Side-chain replacements in a minibinder against a CheW-like domain

The target was a CheW-like domain-containing protein from Geobacteraceae: MEERLLLFTLHGKGYAFELQEVAEVMEPLESYPIPKAPPHFVGLINFHGALTALVDLRLYLGQGRQTRNQGKVLVLDTRLAGLALWVDGVQSVVPASTVLARSAGDGGLWDEVLETAQGAYRLLRVGTLLDSLEKGLAGSA

The starting binder had 65 residues: SEELIEALEREYREAMALYGELRRLQAMPGTPGVLARIMEVEERFWQIVAAETFAKHRDRLRRQQ

Here is the predicted structure of the unmutated complex.
């Protein structure tokens, strides 16, 4: 069994998900606005019939709003959440065995940084991201 | 399964129906009754979206305890 990583970028910085947490990579698309949602909840999309919230991940991380019609959309495994992430770009899919070293993250959204021949990538987990997004809503929900 | 697909499509249709109702209400004179209904529809819309986004994650956390 070979674990794979999806490598992507936000504002020139490297990030990764384990590939199994991502259902599909899509081009940016139009979405329906969500009343009362925080600004990083850009809108709703229909992913194969499923209601899916689109989040501007660059904006959520404090790195500025996404540029319209640019970037990629990472639709997360629908068994995990009805969530899609708008990111700057997808670089590659690589085997996890290509990781040269792992170091501790800053204790925020990534607890690990993966060192590769292509540079450093901050490993995100869908569960940790969902906790973060939900806690940001606790006072308003 | 076909039952799961139908449930997901029903939630999307419900959200879109609420969105349509919201637009209709927003075009009406802003009487107290209309304003109260707008607030109710907006809250329902957000509750549906939040449930779909986080429900499976919350279920997994609950089962781990």
């Amino acid at each position: 069994m070979e674990e794979r990583l999806l490598l992507f970028t936000l504002h020139g910085k490297g990030y990764a998900f384990e590939l199994q947490e991502v259902a599909e990579v899509m081009e940016p698309l139009e979405s329906y606005p969500i009343p009362k949602a925080p600004p990083h909840f850009v809108g709703l999309i229909n992913f194969h019939g499923a209601l899916t919230a689109l989040v501007d991940l660059r904006l959520y991380l404090g790195q500025g709003r996404q540029t319209r019609n640019q970037g990629k959309v990472l639709v997360l495994d629908t068994r995990l959440a009805g969530l899609a992430l708008w990111v700057d770009g997808v670089q590659s899919v690589v085997p996890a065995s290509t990781v040269l070293a792992r170091s501790a993250g800053d204790g925020g959204l990534w607890d690990e940084v993966l060192e590769t021949a292509q540079g450093a990538y901050r490993l995100l987990r869908v569960g940790t991201l969902l906790d973060s997004l939900e806690k940001g809503l606790a006072g308003s929900a | 399964s076909e039952e799961l697909i139908e449930a997901l499509e029903r939630e999307y249709r419900e959200a879109m129906a609420l969105y349509g109702e919201l637009r209709r209400l927003q075009a009406m004179p802003g009487t107290p009754g209309v304003l109260a209904r707008i607030m109710e529809v907006e809250e329902r819309f957000w509750q549906i979206v939040a449930a779909e986004t986080f429900a499976k994650h919350r279920d997994r956390l609950r089962r781990q305890q």

The site on the target spanned a loop from Tyr32 to Pro38, strands carrying Leu44 and Leu51, a loop from Thr78 to Gly82, and a helix presenting Leu130, Leu133 and Leu137. The binder met it with two helices. All structures and binding effects here come from predictions, not measurements. Each design was compared with the template, meaning the best sequence up to that point.

With p.Glu42Tyr + p.Glu52Trp + p.Arg60Asp, the binder ended up with weaker predicted binding. In the template's second helix, Glu42 lay against target Pro35 and Lys36, Glu52 met target Leu51, and Arg60 hydrogen-bonded to the backbone of target Arg79 and Leu80. Aspartate cannot donate hydrogen bonds as arginine does, but the variant could not be placed reliably, so the cause stayed open.

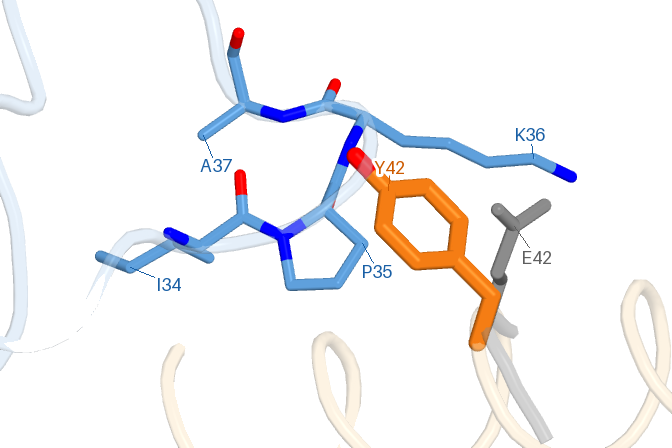
Binder p.Glu42Tyr, laid onto the template's pose near target Pro35 and Lys36, with the old side chain gray, the new one orange and target residues blue. In every panel, a dashed line is a polar contact in that particular model; the text goes by what most predictions agree on, which may be fewer bonds.

The prediction for p.Glu9Lys flagged a gain in affinity. In the first helix, Glu9 had touched target Gly49, while lysine reached Ala50 as well. Binder His57 also settled against target Asp131. No salt bridge appeared, so lysine's longer hydrocarbon stem may have mattered more than its charge. This design became the template.

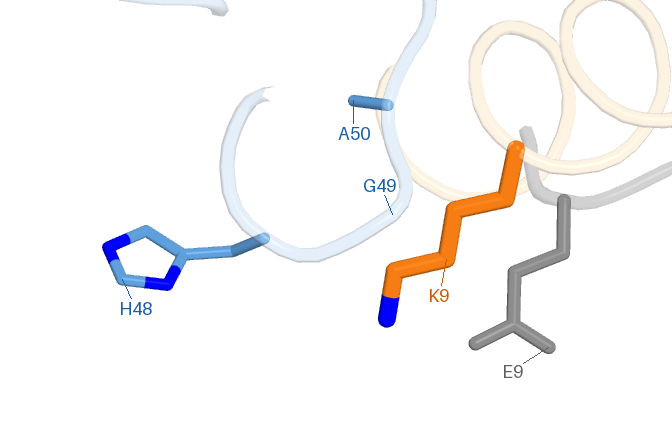
Binder p.Glu9Lys beside target His48, Gly49 and Ala50.

In the mutant p.Lys9Tyr + p.Trp46Val, computed binding was diminished. Binder Lys9 had rested on target Gly49 and Ala50, and Trp46, in the second helix, had stretched from target Ile34 and Pro38 to Phe41 and Leu137. Valine was probably too small to cover that hydrophobic patch, although no dependable pose emerged and neither replacement was tested alone.

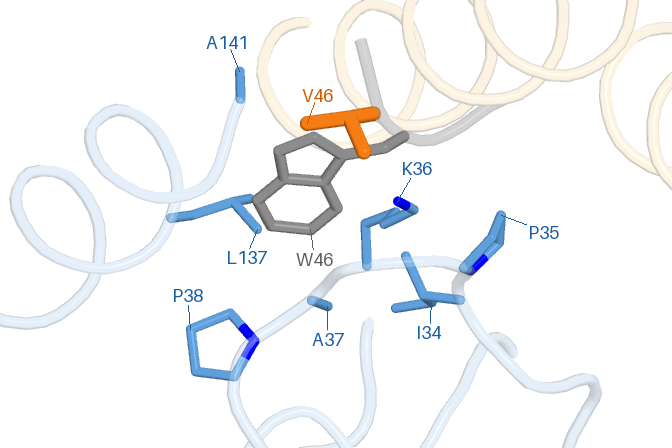
Binder p.Trp46Val among target Ile34, Pro38 and Leu137.

In silico, p.Tyr12Met + p.Glu42Tyr + p.Phe45Trp lowered affinity sharply. Binder Tyr12 had covered the target strands around Leu44 and Leu51, while Glu42 and Phe45 both met target Pro35. Larger rings may have crowded that loop, but the variant's position was too uncertain to tell.

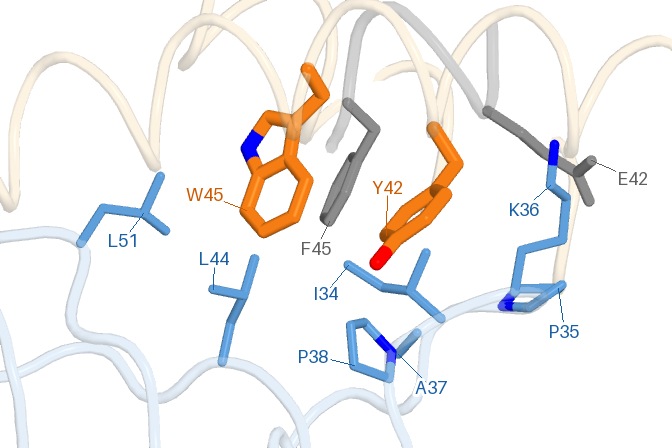
Binder p.Phe45Trp + p.Glu42Tyr near target Ile34, Pro35, Lys36 and Leu44.

For p.Leu4Glu + p.Tyr12Ser + p.Ala15Tyr, all in the first helix, predicted binding moved in no clear direction. Binder Leu4 had only grazed target Arg79, and neither Glu4 nor Ser12 held a steady contact. The new Tyr15 brushed target Tyr32, which binder Tyr19 stopped touching. The ring at position 12 thus seemed dispensable, at least in this combination. The template stayed.

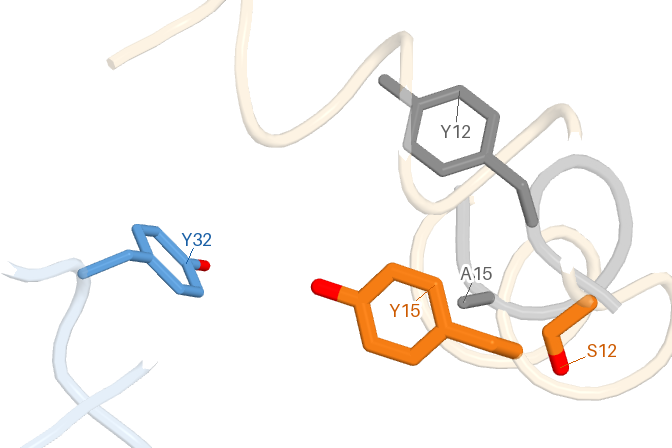
Binder p.Tyr12Ser + p.Ala15Tyr near target Tyr32, with the old binder laid onto the new pose.

For the p.Ala15Tyr + p.Phe54Ile + p.Leu61Tyr variant, the interface was predicted to bind far worse. Binder Ala15 and Leu61 had been marginal to the site, whereas Phe54, in the second helix, had pressed against target Leu130, Leu133, Glu134 and Leu137. Losing that ring was the likeliest cause, though there was no trustworthy pose to check.

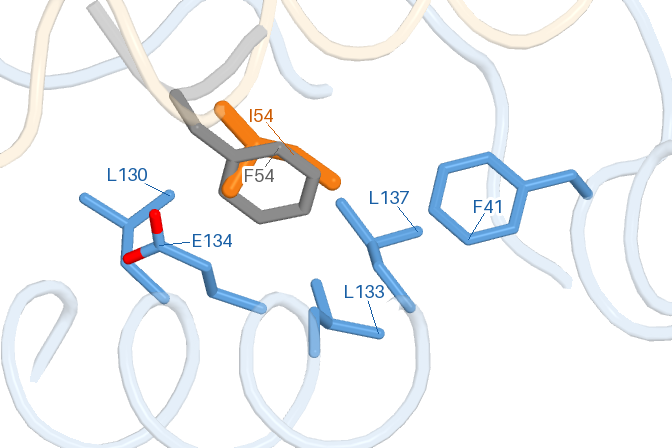
Binder p.Phe54Ile facing target Phe41, Leu130, Leu133 and Leu137.

As for p.Leu8Gln + p.Phe54Ile, the binder came out weaker in the prediction. In the first helix, Gln8 kept leucine's contact with target Ala50 but lost its backbone hydrogen bond to target Leu51. Binder Ile54 reached target Phe41 while giving up Leu133 and Leu137, and its neighbours shifted their contacts. Either the lost bond or thinner coverage of the target helix could have been responsible.

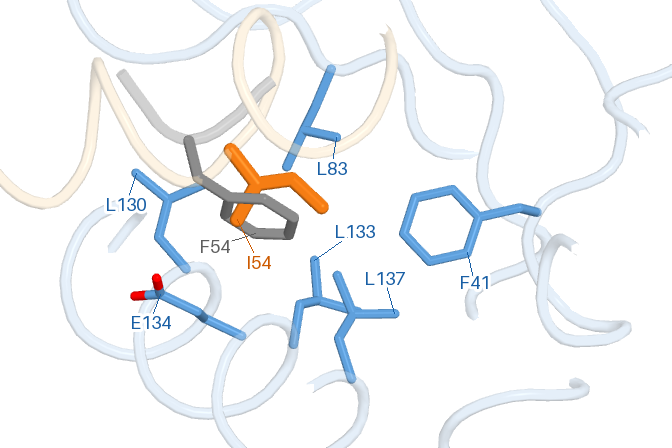
Binder p.Phe54Ile with target Phe41, Leu83, Leu130, Leu133 and Leu137.

Modelling of p.Glu11Ala + p.Lys56Pro signalled a large affinity gain. In the first helix, Ala11 sat against target Leu51, which glutamate had hardly reached. In the second, Pro56 met target Leu80 and Ala81, where lysine had met Arg79 and Leu80. Binder Thr53 gained a backbone hydrogen bond with target Gly82, and binder Ile5 reached target Thr78. Trading long charged side chains for compact nonpolar ones may have allowed a closer fit, though their shares could not be separated. Both entered the template.

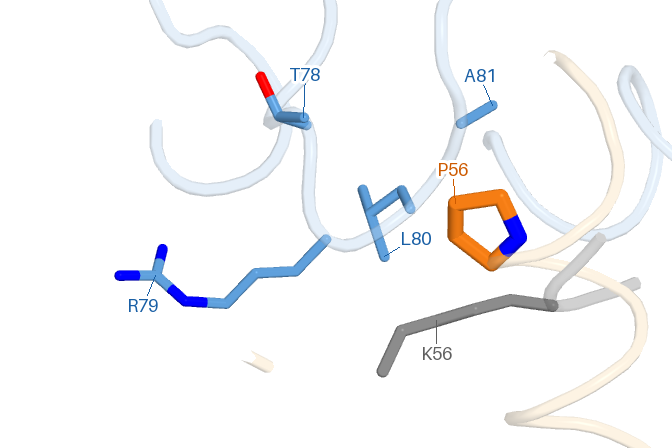
Binder p.Lys56Pro beside the target loop from Thr78 to Ala81.

The mutant p.Thr53Leu had reduced predicted binding. In the second helix, leucine kept threonine's contacts with target Leu51 and Gly82, including the backbone bond, and added target Thr52 and Ala53. Elsewhere, binder Leu8 lost target Gly82, and binder Glu42 and Trp46 lost target Lys36. The extra bulk may have nudged the binder out of position.

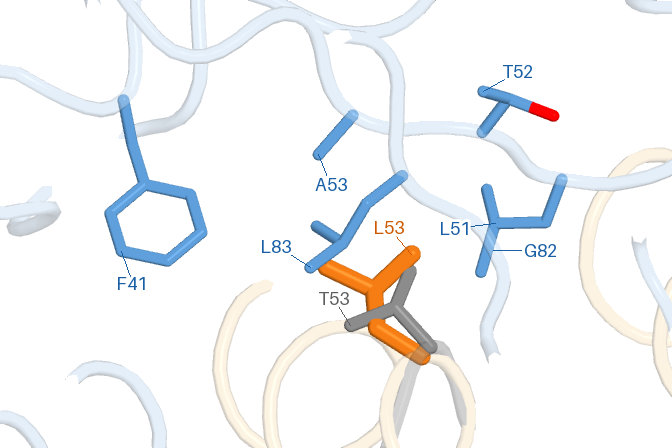
Binder p.Thr53Leu among target Leu51, Thr52, Ala53 and Gly82.

By computation, p.Tyr12Phe + p.Ile48Glu + p.Phe54Tyr was expected to lower affinity greatly. Binder Phe12 kept tyrosine's contacts and added target Tyr32, while Glu48 lost isoleucine's faint touch on target Leu51. Binder Tyr54 stayed on the target helix but let go of Leu83 and Glu134 there. A hydroxyl among leucines, or a new charge near target Leu51, may have been costly to shield from water.

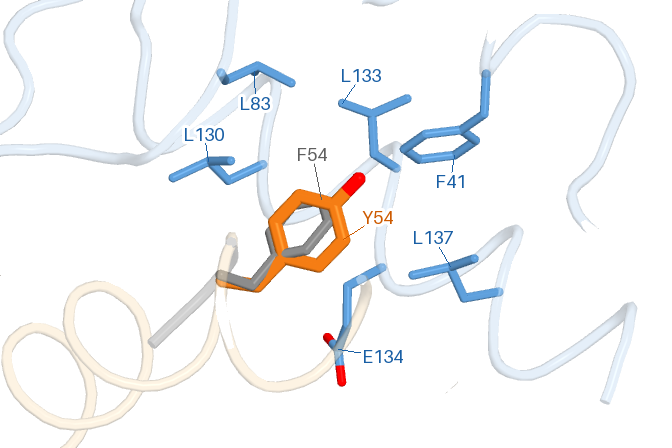
Binder p.Phe54Tyr against target Phe41, Leu83, Leu130 and Leu137.

With p.Ser1Arg + p.Glu42Trp, the direction of modelled binding was steeply downward. At the binder's N terminus, serine had skimmed target Arg79, and arginine now put a like charge beside it. Binder Trp42 kept glutamate's contacts with target Pro35 and Lys36, but binder Trp46 lost that lysine. Both repulsion and the removal of an acid beside a lysine were plausible causes.

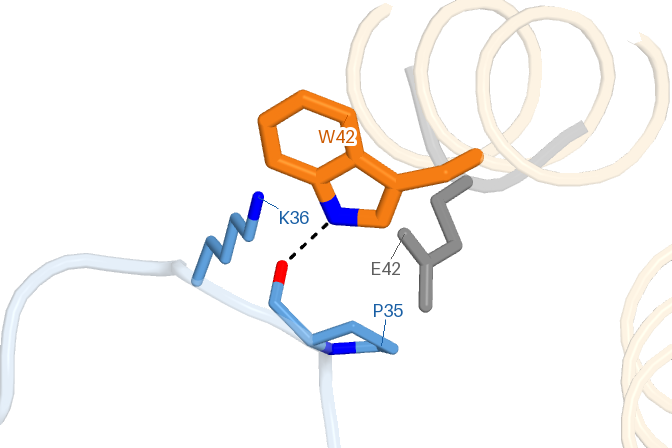
Binder p.Glu42Trp next to target Pro35 and Lys36.

For the p.Pro56Trp variant, the computed interface bound less well. Proline had touched target Leu80 and Ala81, but tryptophan held only Leu80. Binder Thr53 also lost its packing against target Leu51 and Gly82, and binder Phe54 lost target Leu83. The broad, rigid ring probably fitted this loop poorly and displaced its neighbours.

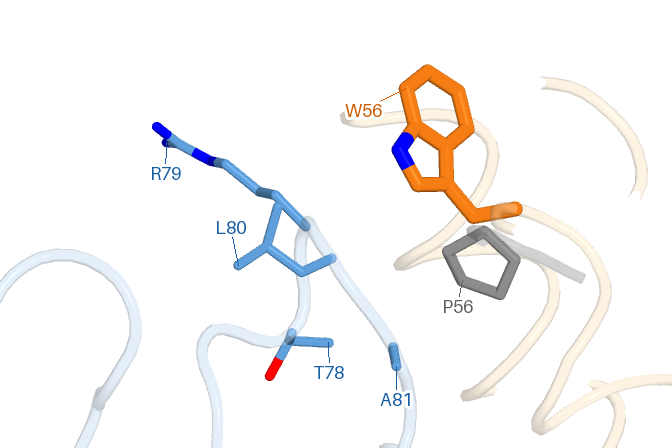
Binder p.Pro56Trp beside target Arg79, Leu80 and Ala81.

With p.Leu8Ser + p.Phe45Ile + p.Arg58His, the binder ended up with stronger predicted binding. Binder Ser8 gave up leucine's contact with target Gly82 but kept the backbone bond to target Leu51 and added a side-chain hydrogen bond to that backbone, a job suited to a short hydroxyl. Binder Ile45 retained target Pro35 while losing Ile34 and Leu44. In the second helix, His58 replaced arginine's salt bridge to target Glu134 with a hydrogen bond. Binder Glu42 also formed a salt bridge with target Lys36, and binder Tyr19 bonded to the backbone of target Pro33. These polar gains may have outweighed the lost packing, and all three replacements joined the template.

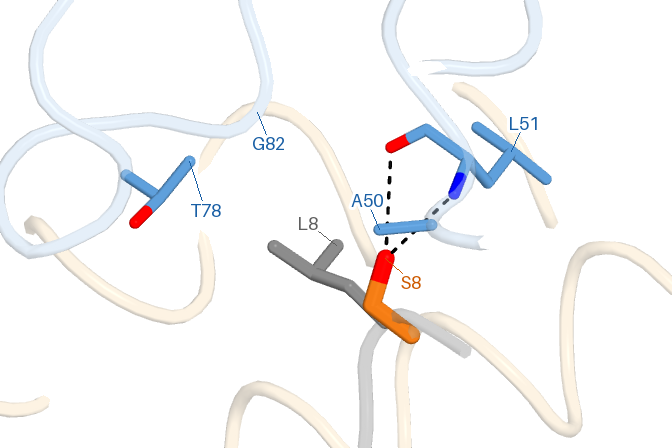
Binder p.Leu8Ser near target Ala50, Leu51, Thr78 and Gly82.

The prediction for p.Phe54Val flagged a large affinity loss. Valine picked up target Phe41 but lost Leu130. The salt bridge from binder Glu42 and the backbone bond from binder Thr53 also disappeared. This lone replacement suggested that the phenyl ring helped seat the whole second helix.

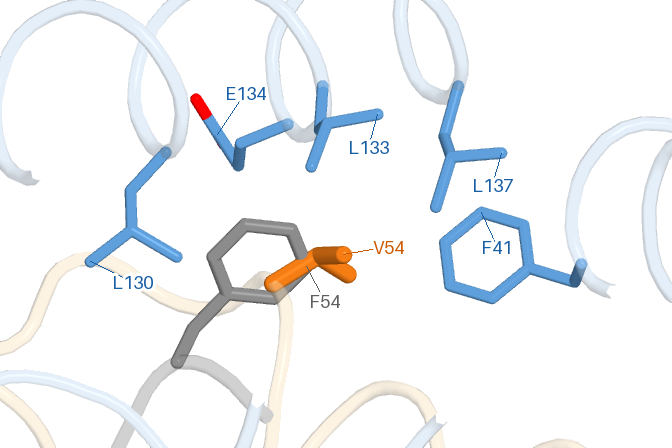
Binder p.Phe54Val facing target Phe41, Leu130, Leu133 and Leu137.

In the mutant p.Met39Glu + p.Pro56Met + p.Arg63Gln, predicted binding was roughly preserved. Positions 39 and 63, in the second helix, had made no lasting contact. Binder Gln63 still made none, while Glu39 formed a salt bridge with target Lys36. Binder Met56 kept target Arg79 and Leu80 but lost Ala81, its flexible chain perhaps fitting where tryptophan had not. Gains and losses may have cancelled, and the template was unchanged.

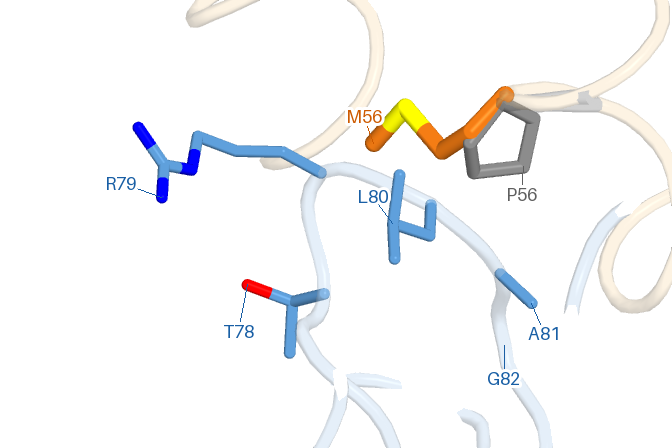
Binder p.Pro56Met along the target loop from Thr78 to Gly82.

In silico, p.Tyr19Ala + p.Thr53Ile lowered affinity. In the first helix, Ala19 still met target Tyr32 but lost tyrosine's packing and hydrogen bond at target Pro33. Binder Ile53 kept the backbone bond to target Gly82 and traded target Leu83 for Phe41 and Ala53. The result fitted a preference for a small residue at 53, although the missing tyrosine could equally explain it.

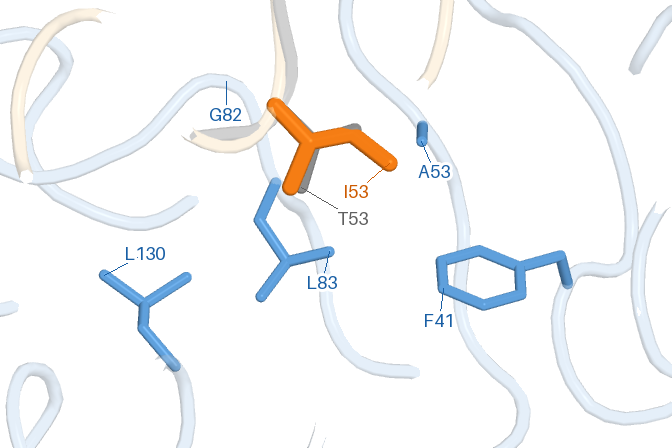
Binder p.Thr53Ile among target Phe41, Ala53, Gly82 and Leu83.

The best design overall carried p.Leu8Ser + p.Glu9Lys + p.Glu11Ala + p.Phe45Ile + p.Lys56Pro + p.Arg58His. It had a confidently modelled interface and was predicted to bind far better than the start. Its sequence was: SEELIEASKRAYREAMALYGELRRLQAMPGTPGVLARIMEVEERIWQIVAAETFAPHHDRLRRQQ

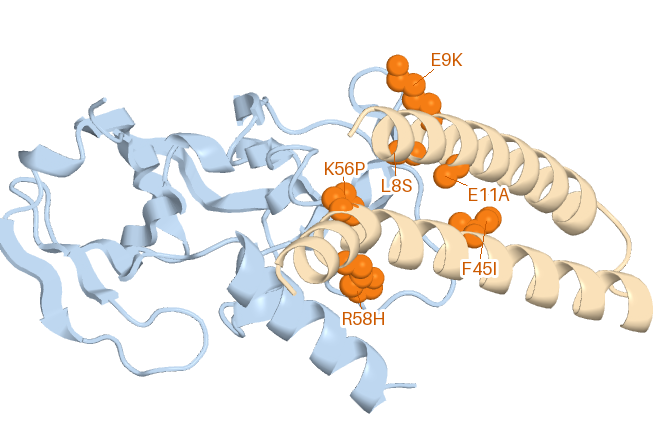
The whole final complex, with the target pale blue, the binder pale orange and side chains that differ from the start as orange spheres.

Against this target, the predictions favor an interface carried by two aromatic binder residues: Phe54 on the target's leucine-rich helix and, on less direct evidence, Trp46 between target Ile34 and Leu137. They favor small Thr53 and compact Pro56 beside the target loop around Leu80, with methionine apparently tolerated at 56, and lysine over glutamate at binder position 9. Binder Ser8, Ala11, Ile45 and His58 were favored only within groups, as was keeping Tyr19 near target Pro33 and Glu42 near target Lys36.

The clearest things to avoid in the binder are valine at 54, leucine at 53 and tryptophan at 56, each predicted to weaken binding on its own. Combined replacements also cast doubt on isoleucine or tyrosine at 54, a small residue at 46, an aromatic at 42 and a positive N-terminal side chain beside target Arg79.